The target is the ribonuclease P protein component from Rhodobacterales.

Target sequence: MIKAPLLKPAALCPDAAGLLRIKDRPDFLRAARARKQPSPAFLLQARRRAETEPWPAEAIRVGFTCSKKVGNAVARNRAKRRLREIARLCLPHLGKPGWDYVLIGKAGATATRDFTRLQDDLRDALTRIHTSRRRGPPPDPAGAPQP

Starting minibinder sequence: NLSEEEERELKRNYRLHIEWLEDFMEEDLAEQNEYMYRSIREWLAEEASPELYRKYMKEAERLYREFLERR

Predicted complex (target, then binder):
Amino acid sequence: MIKAPLLKPAALCPDAAGLLRIKDRPDFLRAARARKQPSPAFLLQARRRAETEPWPAEAIRVGFTCSKKVGNAVARNRAKRRLREIARLCLPHLGKPGWDYVLIGKAGATATRDFTRLQDDLRDALTRIHTSRRRGPPPDPAGAPQP
Amino acid sequence: NLSEEEERELKRNYRLHIEWLEDFMEEDLAEQNEYMYRSIREWLAEEASPELYRKYMKEAERLYREFLERR
Repeated sequence: MIKAPLLKPAALCPDAAGLLRIKDRPDFLRAARARKQPSPAFLLQARRRAETEPWPAEAIRVGFTCSKKVGNAVARNRAKRRLREIARLCLPHLGKPGWDYVLIGKAGATATRDFTRLQDDLRDALTRIHTSRRRGPPPDPAGAPQP
Repeated sequence: NLSEEEERELKRNYRLHIEWLEDFMEEDLAEQNEYMYRSIREWLAEEASPELYRKYMKEAERLYREFLERR
């Protein structure tokens, strides 16, 4: 076993909880097109990576961004710090190997919501986003719009 | 059939979805708006009874259509 790669870019170095960080705009765009689960203080996005992608196949990766309405750089960094904290607590246990997650902060709510509730919100969102069920009949076909 | 508690939770989660759709529409991010709208439809198809699906999708479709007409 070769020693830990202390000189690798941050995108390849897991944090203390074993999570890699998403840094690249294309990966944020891929998550934006994927599954979503809203919460009172953030939006969760989740996607499974293709095997051809250059990241360790079993790694859990997480990215953080904010709505433009969150405010200035200080407010956005505060919101992202709180999202980073709950991600470290929840994703090692509730995240799936090989998946990318993005948390999008919301004006006011991310920075001020009670931390225990914020953490519970993420547990719930992860459970919901990975659970697929159907309660009723298939929806009516969305009629192709007639001109 | 949904229990009373399940229906309450569905309604709460629906409102969260709509709030985020409105946020994306306000930021004028057309691709994000479309994918958020698709997410609402998919989630309702998975969780709602046929009656609640039709009720909530009528509201969601009206909102999204009004956005598209303003562009």

All structures and outcomes here are computed, not measured, with each design judged at its predicted interface.

## Step 1: W20V/Y35V

What happens when two aromatic binder residues, in helices 1 and 2, both become valine?

Prediction: Predicted affinity is far lower, so the starting design remains the baseline. Binder Trp20 lay against target Pro38, Phe42, Leu43, Ile104 and Lys106 and hydrogen-bonded to the Ser39 backbone, while binder Tyr35 hydrogen-bonded to target Arg33. The variant cannot be placed reliably. Valine probably covers too little surface, and its side chain can form neither bond.

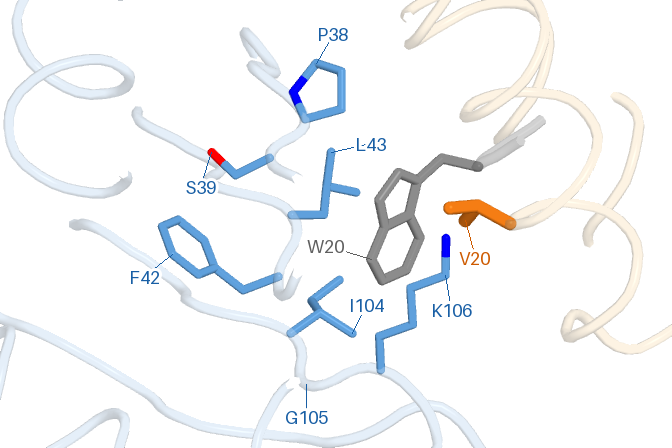
W20V laid onto the earlier pose, with the old side chain gray, the new one orange and target residues, including Pro38, Phe42 and Leu43, blue. Each close-up shows one of several predicted models, with close polar atoms joined by dashes; the discussion ignores those that don't recur across predictions.

## Step 2: L2D/Y35D

What if binder Tyr35 becomes aspartate instead, along with Leu2 in the opening loop?

Prediction: Predicted affinity is about the same, and the baseline stays. Binder Asp35 still touches target Arg33 without the hydrogen bond, and position 2 has no steady contact either way. The pose shifts, and binder Glu19 loses its salt bridge to target Lys106. The tyrosine appears dispensable, which casts suspicion on W20V in step 1.

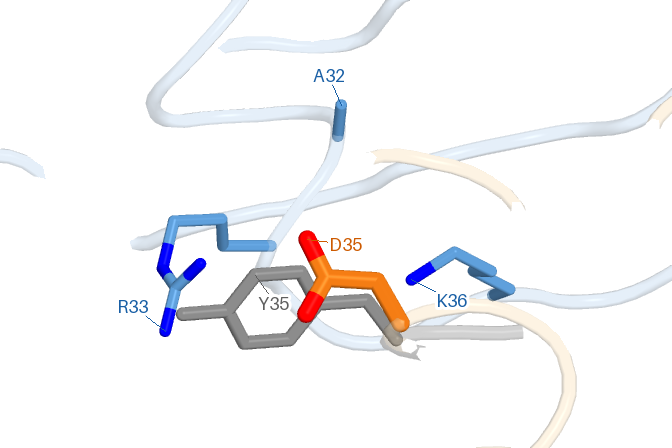
Y35D with target Ala32, Arg33 and Lys36.

## Step 3: E27Q/E66A

How does the binder fare with a negative charge removed from each of helices 1 and 3?

Prediction: Predicted affinity is higher, and this becomes the baseline. Binder Glu27 hydrogen-bonded to target Ser67 and the Lys68 backbone. Gln27 instead rests against target Lys69, while binder Glu26 loses its packing there. Position 66 has no steady contact before or after. These changes do not clearly explain the gain.

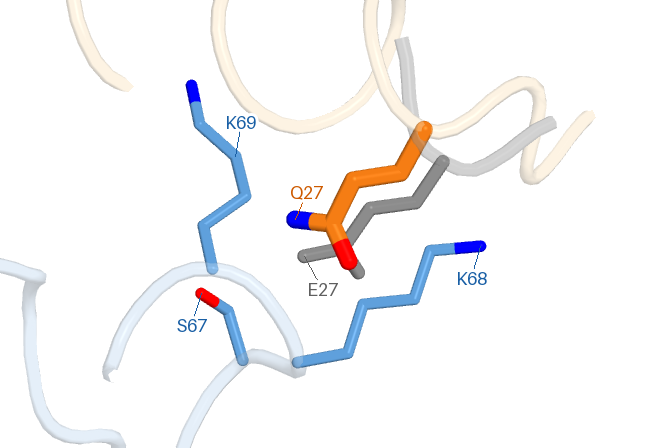
E27Q with target Ser67, Lys68 and Lys69.

## Step 4: W20D/Q27H

What follows from putting aspartate at position 20 and histidine at 27, both in binder helix 1?

Prediction: Predicted affinity is much lower, and neither edit is kept. No dependable pose emerges. Binder Gln27 had touched target Lys69, but the likelier problem is replacing Trp20: a short, charged side chain is costly to bury against the target's nonpolar Pro38, Phe42 and Leu43.

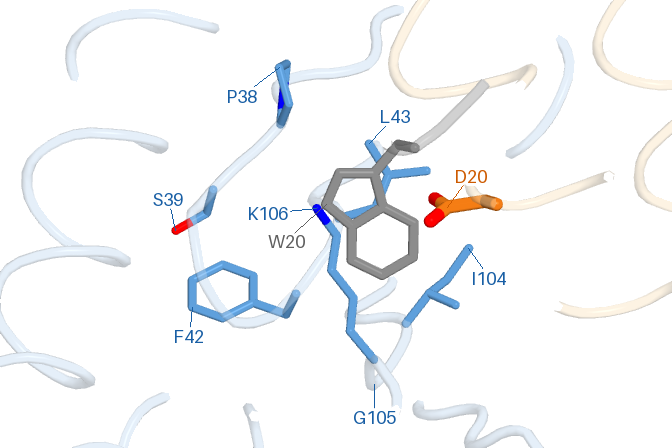
W20D with target residues including Pro38, Phe42 and Leu43.

## Step 5: A45H/E46Q

Suppose two neighbors late in binder helix 2 become histidine and glutamine: what then?

Prediction: The pair gives lower predicted affinity, and the baseline holds. In that baseline, binder Ala45 makes backbone hydrogen bonds with target Arg135 and Gly136, while binder Glu46 forms a salt bridge with target Arg35 and a hydrogen bond with Ser132. In the shifted pose, His45 retains only contact with target Pro139, and Gln46 engages target Arg135. The lost bonds and charge pairing may both matter.

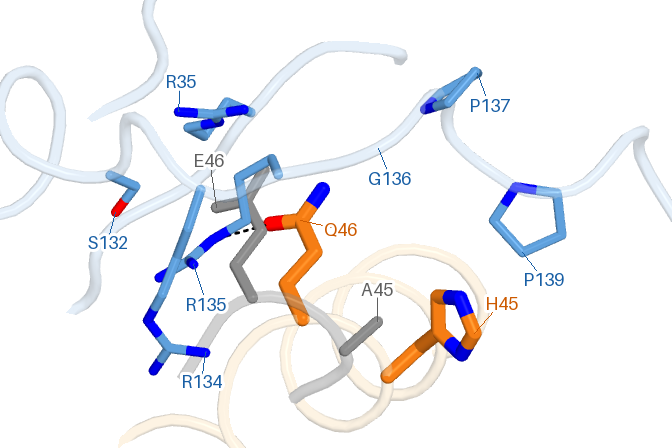
A45H/E46Q with target residues including Arg35, Ser132, Arg135 and Pro139.

## Step 6: Q32G/E47A

What comes of trimming two side chains in binder helix 2 to glycine and alanine?

Prediction: Predicted affinity is lower, so both edits are dropped. Position 32 has no steady contact either way, and position 47 only grazes target Arg133 and Arg135. Binder Gln27 loses target Lys69, although binder Asp23 and Phe24 gain contacts with target Lys106 and Ile104, respectively. Flexible glycine may destabilize the helix, but the contacts give no clear answer.

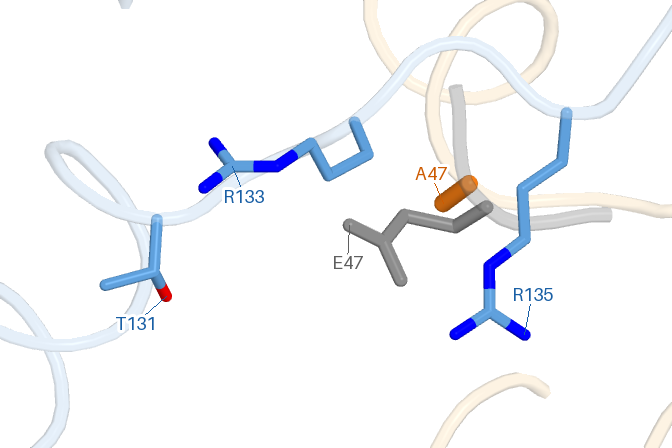
E47A with target Thr131, Arg133 and Arg135.

## Step 7: N33A/R41K

Staying in binder helix 2, what do alanine at 33 and lysine at 41 do?

Prediction: They give higher predicted affinity and are carried forward. Position 33 has no steady target contact in either form, and Lys41 gives up the contact Arg41 made with target Pro139. The pose shifts, and binder Leu2 loses a contact with target Arg135. Contacts do not explain the improvement, though alanine's stronger preference for helices might contribute.

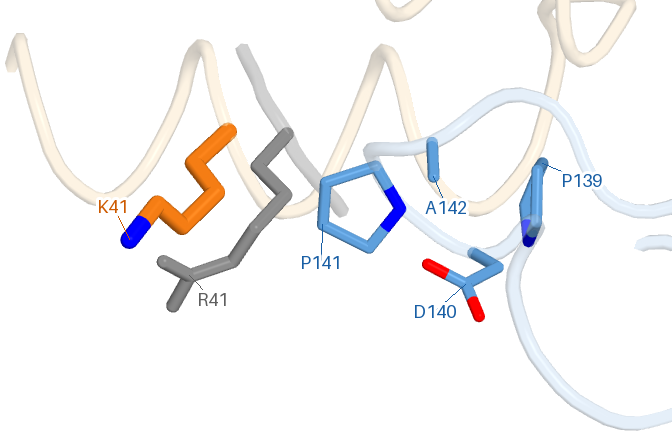
R41K with target Pro139, Asp140, Pro141 and Ala142.

## Step 8: N13Q/A48Q

What is the effect of two new glutamines, one in binder helix 1 and one in the loop after helix 2?

Prediction: Predicted affinity is higher, making this the new baseline. Binder Gln13 keeps the hydrogen bond to target Gln37 and, being one carbon longer, also reaches target Arg128. Position 48 loses a faint contact with target Arg134. Elsewhere, target Arg133 gains packing from binder Trp43 and a salt bridge from binder Glu46. The longer amide plausibly helps, though neither edit is tested alone.

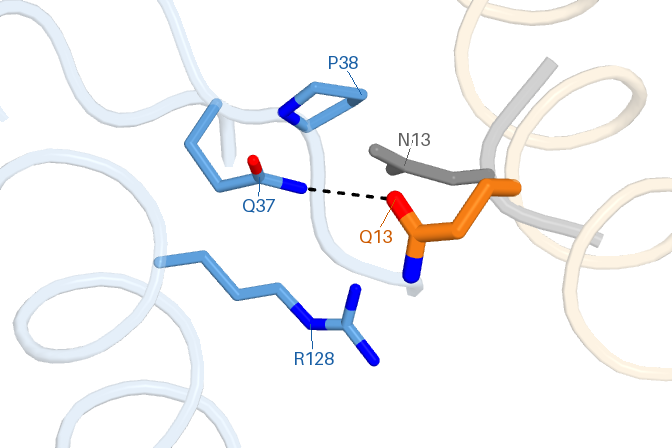
N13Q with target Gln37, Pro38 and Arg128.

## Step 9: W20Q/E42I

How does glutamine do at binder position 20, paired with isoleucine at 42 in helix 2?

Prediction: Predicted affinity is far lower, and the baseline is retained. The variant has no trustworthy placement. Binder Glu42 only brushed target Arg133, so Trp20 is probably the greater loss. Glutamine can donate a hydrogen bond, as tryptophan does, but lacks its broad nonpolar face.

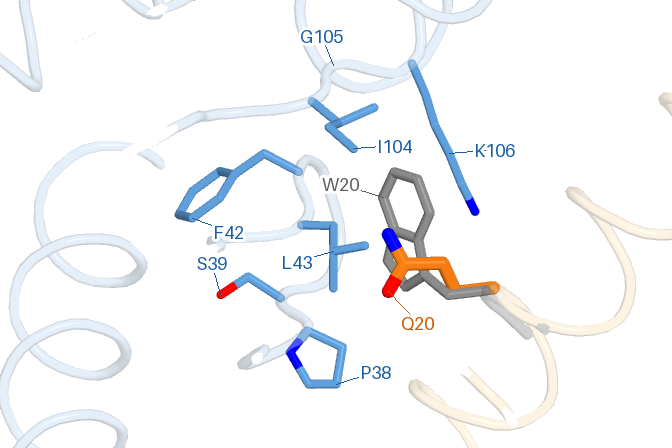
W20Q laid onto the earlier pose, with target residues including Pro38, Ser39 and Phe42.

## Step 10: D23P/E46F

What if binder Asp23 in helix 1 becomes proline and Glu46 in helix 2 becomes phenylalanine?

Prediction: The result is much lower predicted affinity, and the edits are discarded. Asp23 touched target Lys106, and Glu46 formed a salt bridge with target Arg133; the variant's pose is too uncertain to read. Proline probably disrupts the helix carrying binder Trp20, and phenylalanine cannot replace a charge pair.

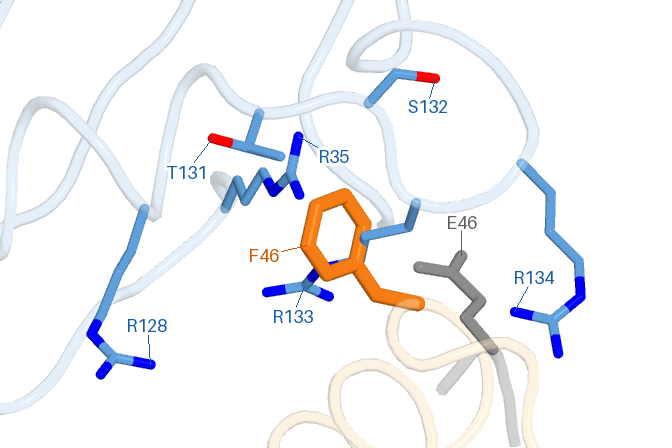
E46F laid onto the earlier pose, with target residues including Arg35, Ser132 and Arg133.

## Step 11: W20S/Y35E

Where does the design land with serine at binder position 20 and glutamate at 35?

Prediction: Its predicted affinity is far lower, leaving the baseline in place. Binder Ser20 only skims target Pro38, Leu43 and Lys106. Binder Glu35 keeps target Arg33 but loses Ala32, and binder Trp43 and Glu47 lose their contacts with target Arg133. Since step 2 tolerated an acid at 35, serine's failure to fill the tryptophan site is the likelier cause.

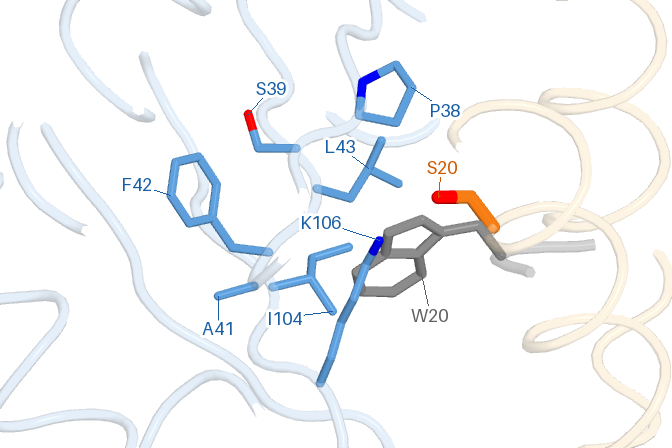
W20S with target residues including Pro38, Leu43 and Lys106.

## Step 12: Q27E/E42D

What happens if binder position 27 returns to glutamate while the acid at 42 is shortened?

Prediction: Predicted affinity is essentially unchanged, and the baseline stands. Here both Gln27 and Glu27 hydrogen-bond to target Ser67 and lie against Lys69. Binder Asp42, Trp43 and Glu46 lose touch with target Arg133, perhaps offset by a new salt bridge from binder Asp23 to target Lys106. This cautions against crediting step 3 to glutamine alone.

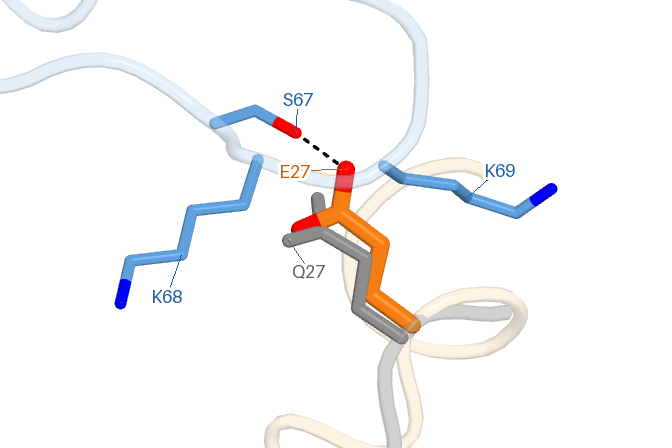
Q27E with target Ser67, Lys68 and Lys69.

## Step 13: Q13R/Y35E

How does the binder respond to a positive charge at 13 and a negative one at 35?

Prediction: Predicted affinity is much lower, so the variant is set aside. Binder Arg13 loses the hydrogen bond to target Gln37 and brings its charge close to target Arg128. Binder Glu35 gains a salt bridge with target Lys36, while binder Glu46 switches its bridge from target Arg133 to Arg35. Repulsion and the missing bond at 13 seem the best explanation.

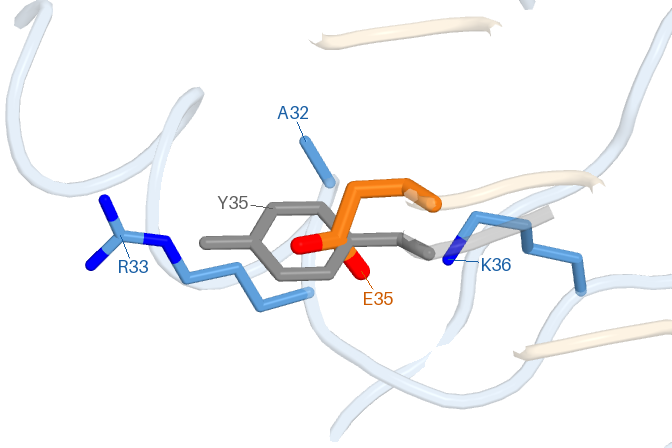
Y35E with target Ala32, Arg33 and Lys36.

## Step 14: H17W/W20F

What about a larger ring at 17 and a smaller one at 20, a turn apart in binder helix 1?

Prediction: Predicted affinity stays about level, and the baseline is kept. In a shifted pose, binder Phe20 still meets target Pro38, Phe42, Leu43 and Lys106, but loses Ile104 and the Ser39 hydrogen bond. Binder Trp17 keeps target Pro38 and adds Lys36. An aromatic face at 20 may matter more than the hydrogen bond, although new contacts, including binder Glu19 with target Lys106, could be compensating.

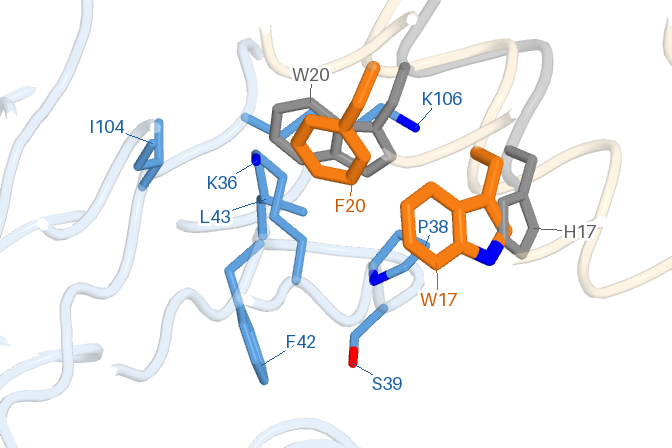
H17W/W20F with target residues including Lys36, Pro38, Phe42 and Leu43.

## Step 15: H17W/E42D

And if binder Trp20 stays while 17 becomes tryptophan and 42 becomes aspartate?

Prediction: There is no real change in predicted affinity, and neither edit is adopted. Binder Trp17 again spans target Lys36 and Pro38, and binder Ser39 gains a hydrogen bond to that lysine. Meanwhile, target Arg133 loses contact with binder Asp42 and Trp43, and its salt bridge with binder Glu46. Gains and losses may cancel.

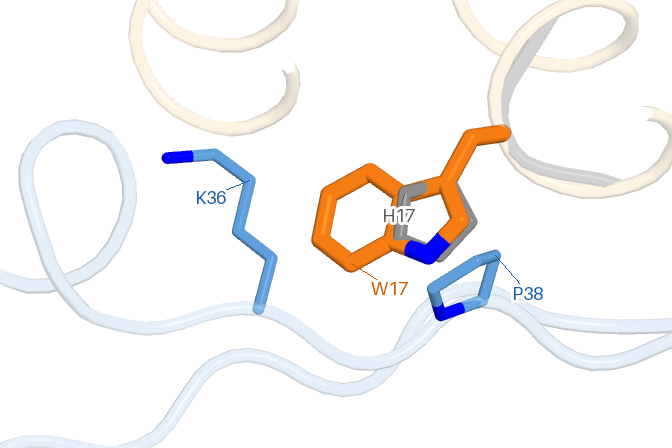
H17W with target Lys36 and Pro38.

## Step 16: D23H/Q32M

What do histidine at 23 in binder helix 1 and methionine at 32 in helix 2 bring?

Prediction: They bring far lower predicted affinity, and the baseline remains. His23 touches target Lys106 as Asp23 did, and position 32 stays at the fringe of target Gln45 and Ile104. The pose shifts, however, and binder Trp43 and Glu46 leave target Arg133, with Glu46 moving to Arg134. The local contacts do not explain so large a drop.

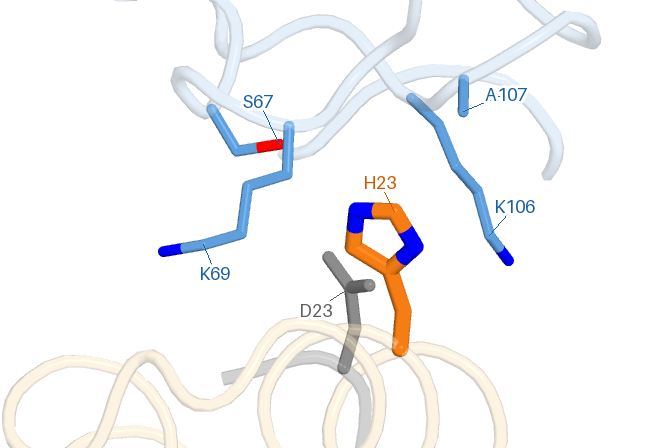
D23H with target Ser67, Lys69, Lys106 and Ala107.

## Step 17: L16S/R38M

What results when binder Leu16 in helix 1 becomes serine and Arg38 in helix 2 becomes methionine?

Prediction: Predicted affinity is much lower, and the edits are left behind. Leu16 covered target Pro38, Ser39 and Pro40, whereas Arg38 had no steady partner. The variant finds no reliable position, probably because small, polar serine cannot replace leucine against two nonpolar proline rings.

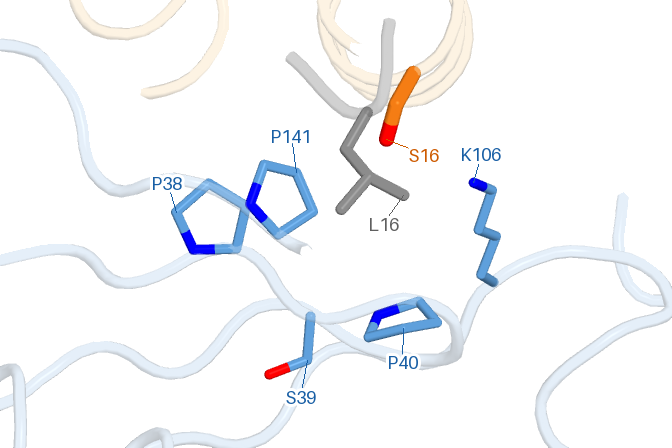
L16S laid onto the earlier pose, with target residues including Pro38, Ser39 and Pro40.

## Step 18: D23H/E26M

How does histidine at 23 fare when the accompanying methionine is at 26, in binder helix 1?

Prediction: Predicted affinity is about equal to the baseline's, so nothing is carried forward. Binder His23 preserves the contact with target Lys106, and position 26 has no steady contact before or after. Histidine thus appears tolerable, suggesting that the drop in step 16 comes from Q32M or from that combination.

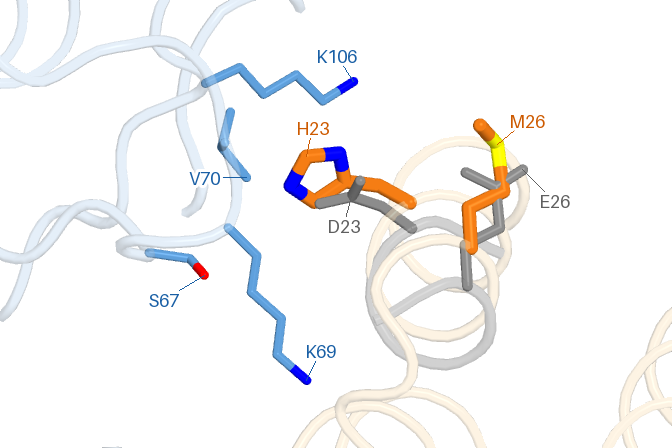
D23H/E26M with target Ser67, Lys69, Val70 and Lys106.

## The best design and what the predictions favor

The best design is the baseline set in step 8. It carries N13Q/E27Q/N33A/R41K/A48Q/E66A, has a confidently modelled interface, and shows far higher predicted affinity than the start.

Final sequence: NLSEEEERELKRQYRLHIEWLEDFMEQDLAEQAEYMYRSIKEWLAEEQSPELYRKYMKEAERLYRAFLERR

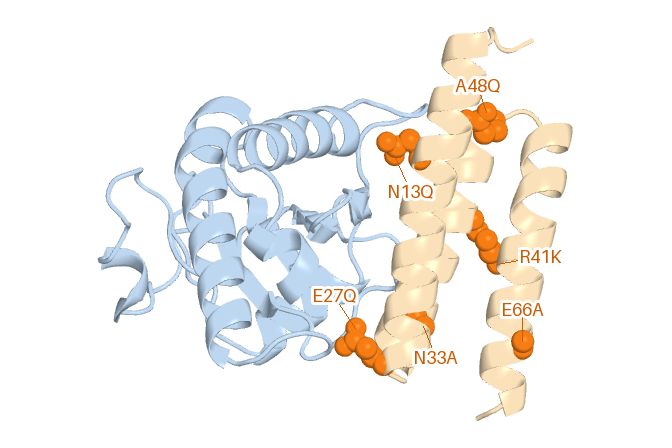
The final complex, with the target pale blue, the binder pale orange and side chains that differ from the start as orange spheres.

Because edits come in pairs, preferences at single positions are inferences. Above all, the predictions favor a nonpolar face on binder helix 1: an aromatic ring at 20 against target Pro38, Phe42 and Leu43, and leucine at 16 over target Pro38 and Pro40, flanked by binder His17 and Phe24.

Around that center, they favor polar side chains suited to a positively charged target. Binder position 13 suits a neutral amide that reaches target Gln37 and Arg128, and position 27 accepts glutamine or glutamate beside target Ser67 and Lys69. Binder Glu9 pairs with target Arg128, and binder Glu46 and Glu47 with target Arg133, though the Glu46 bridge is sometimes lost without a net penalty.

The predictions argue against small or polar residues at binder positions 16 and 20, a positive charge at 13, and proline within helix 1. They also counsel care at binder Gln32 and Glu46, since every variant replacing either has lower predicted affinity.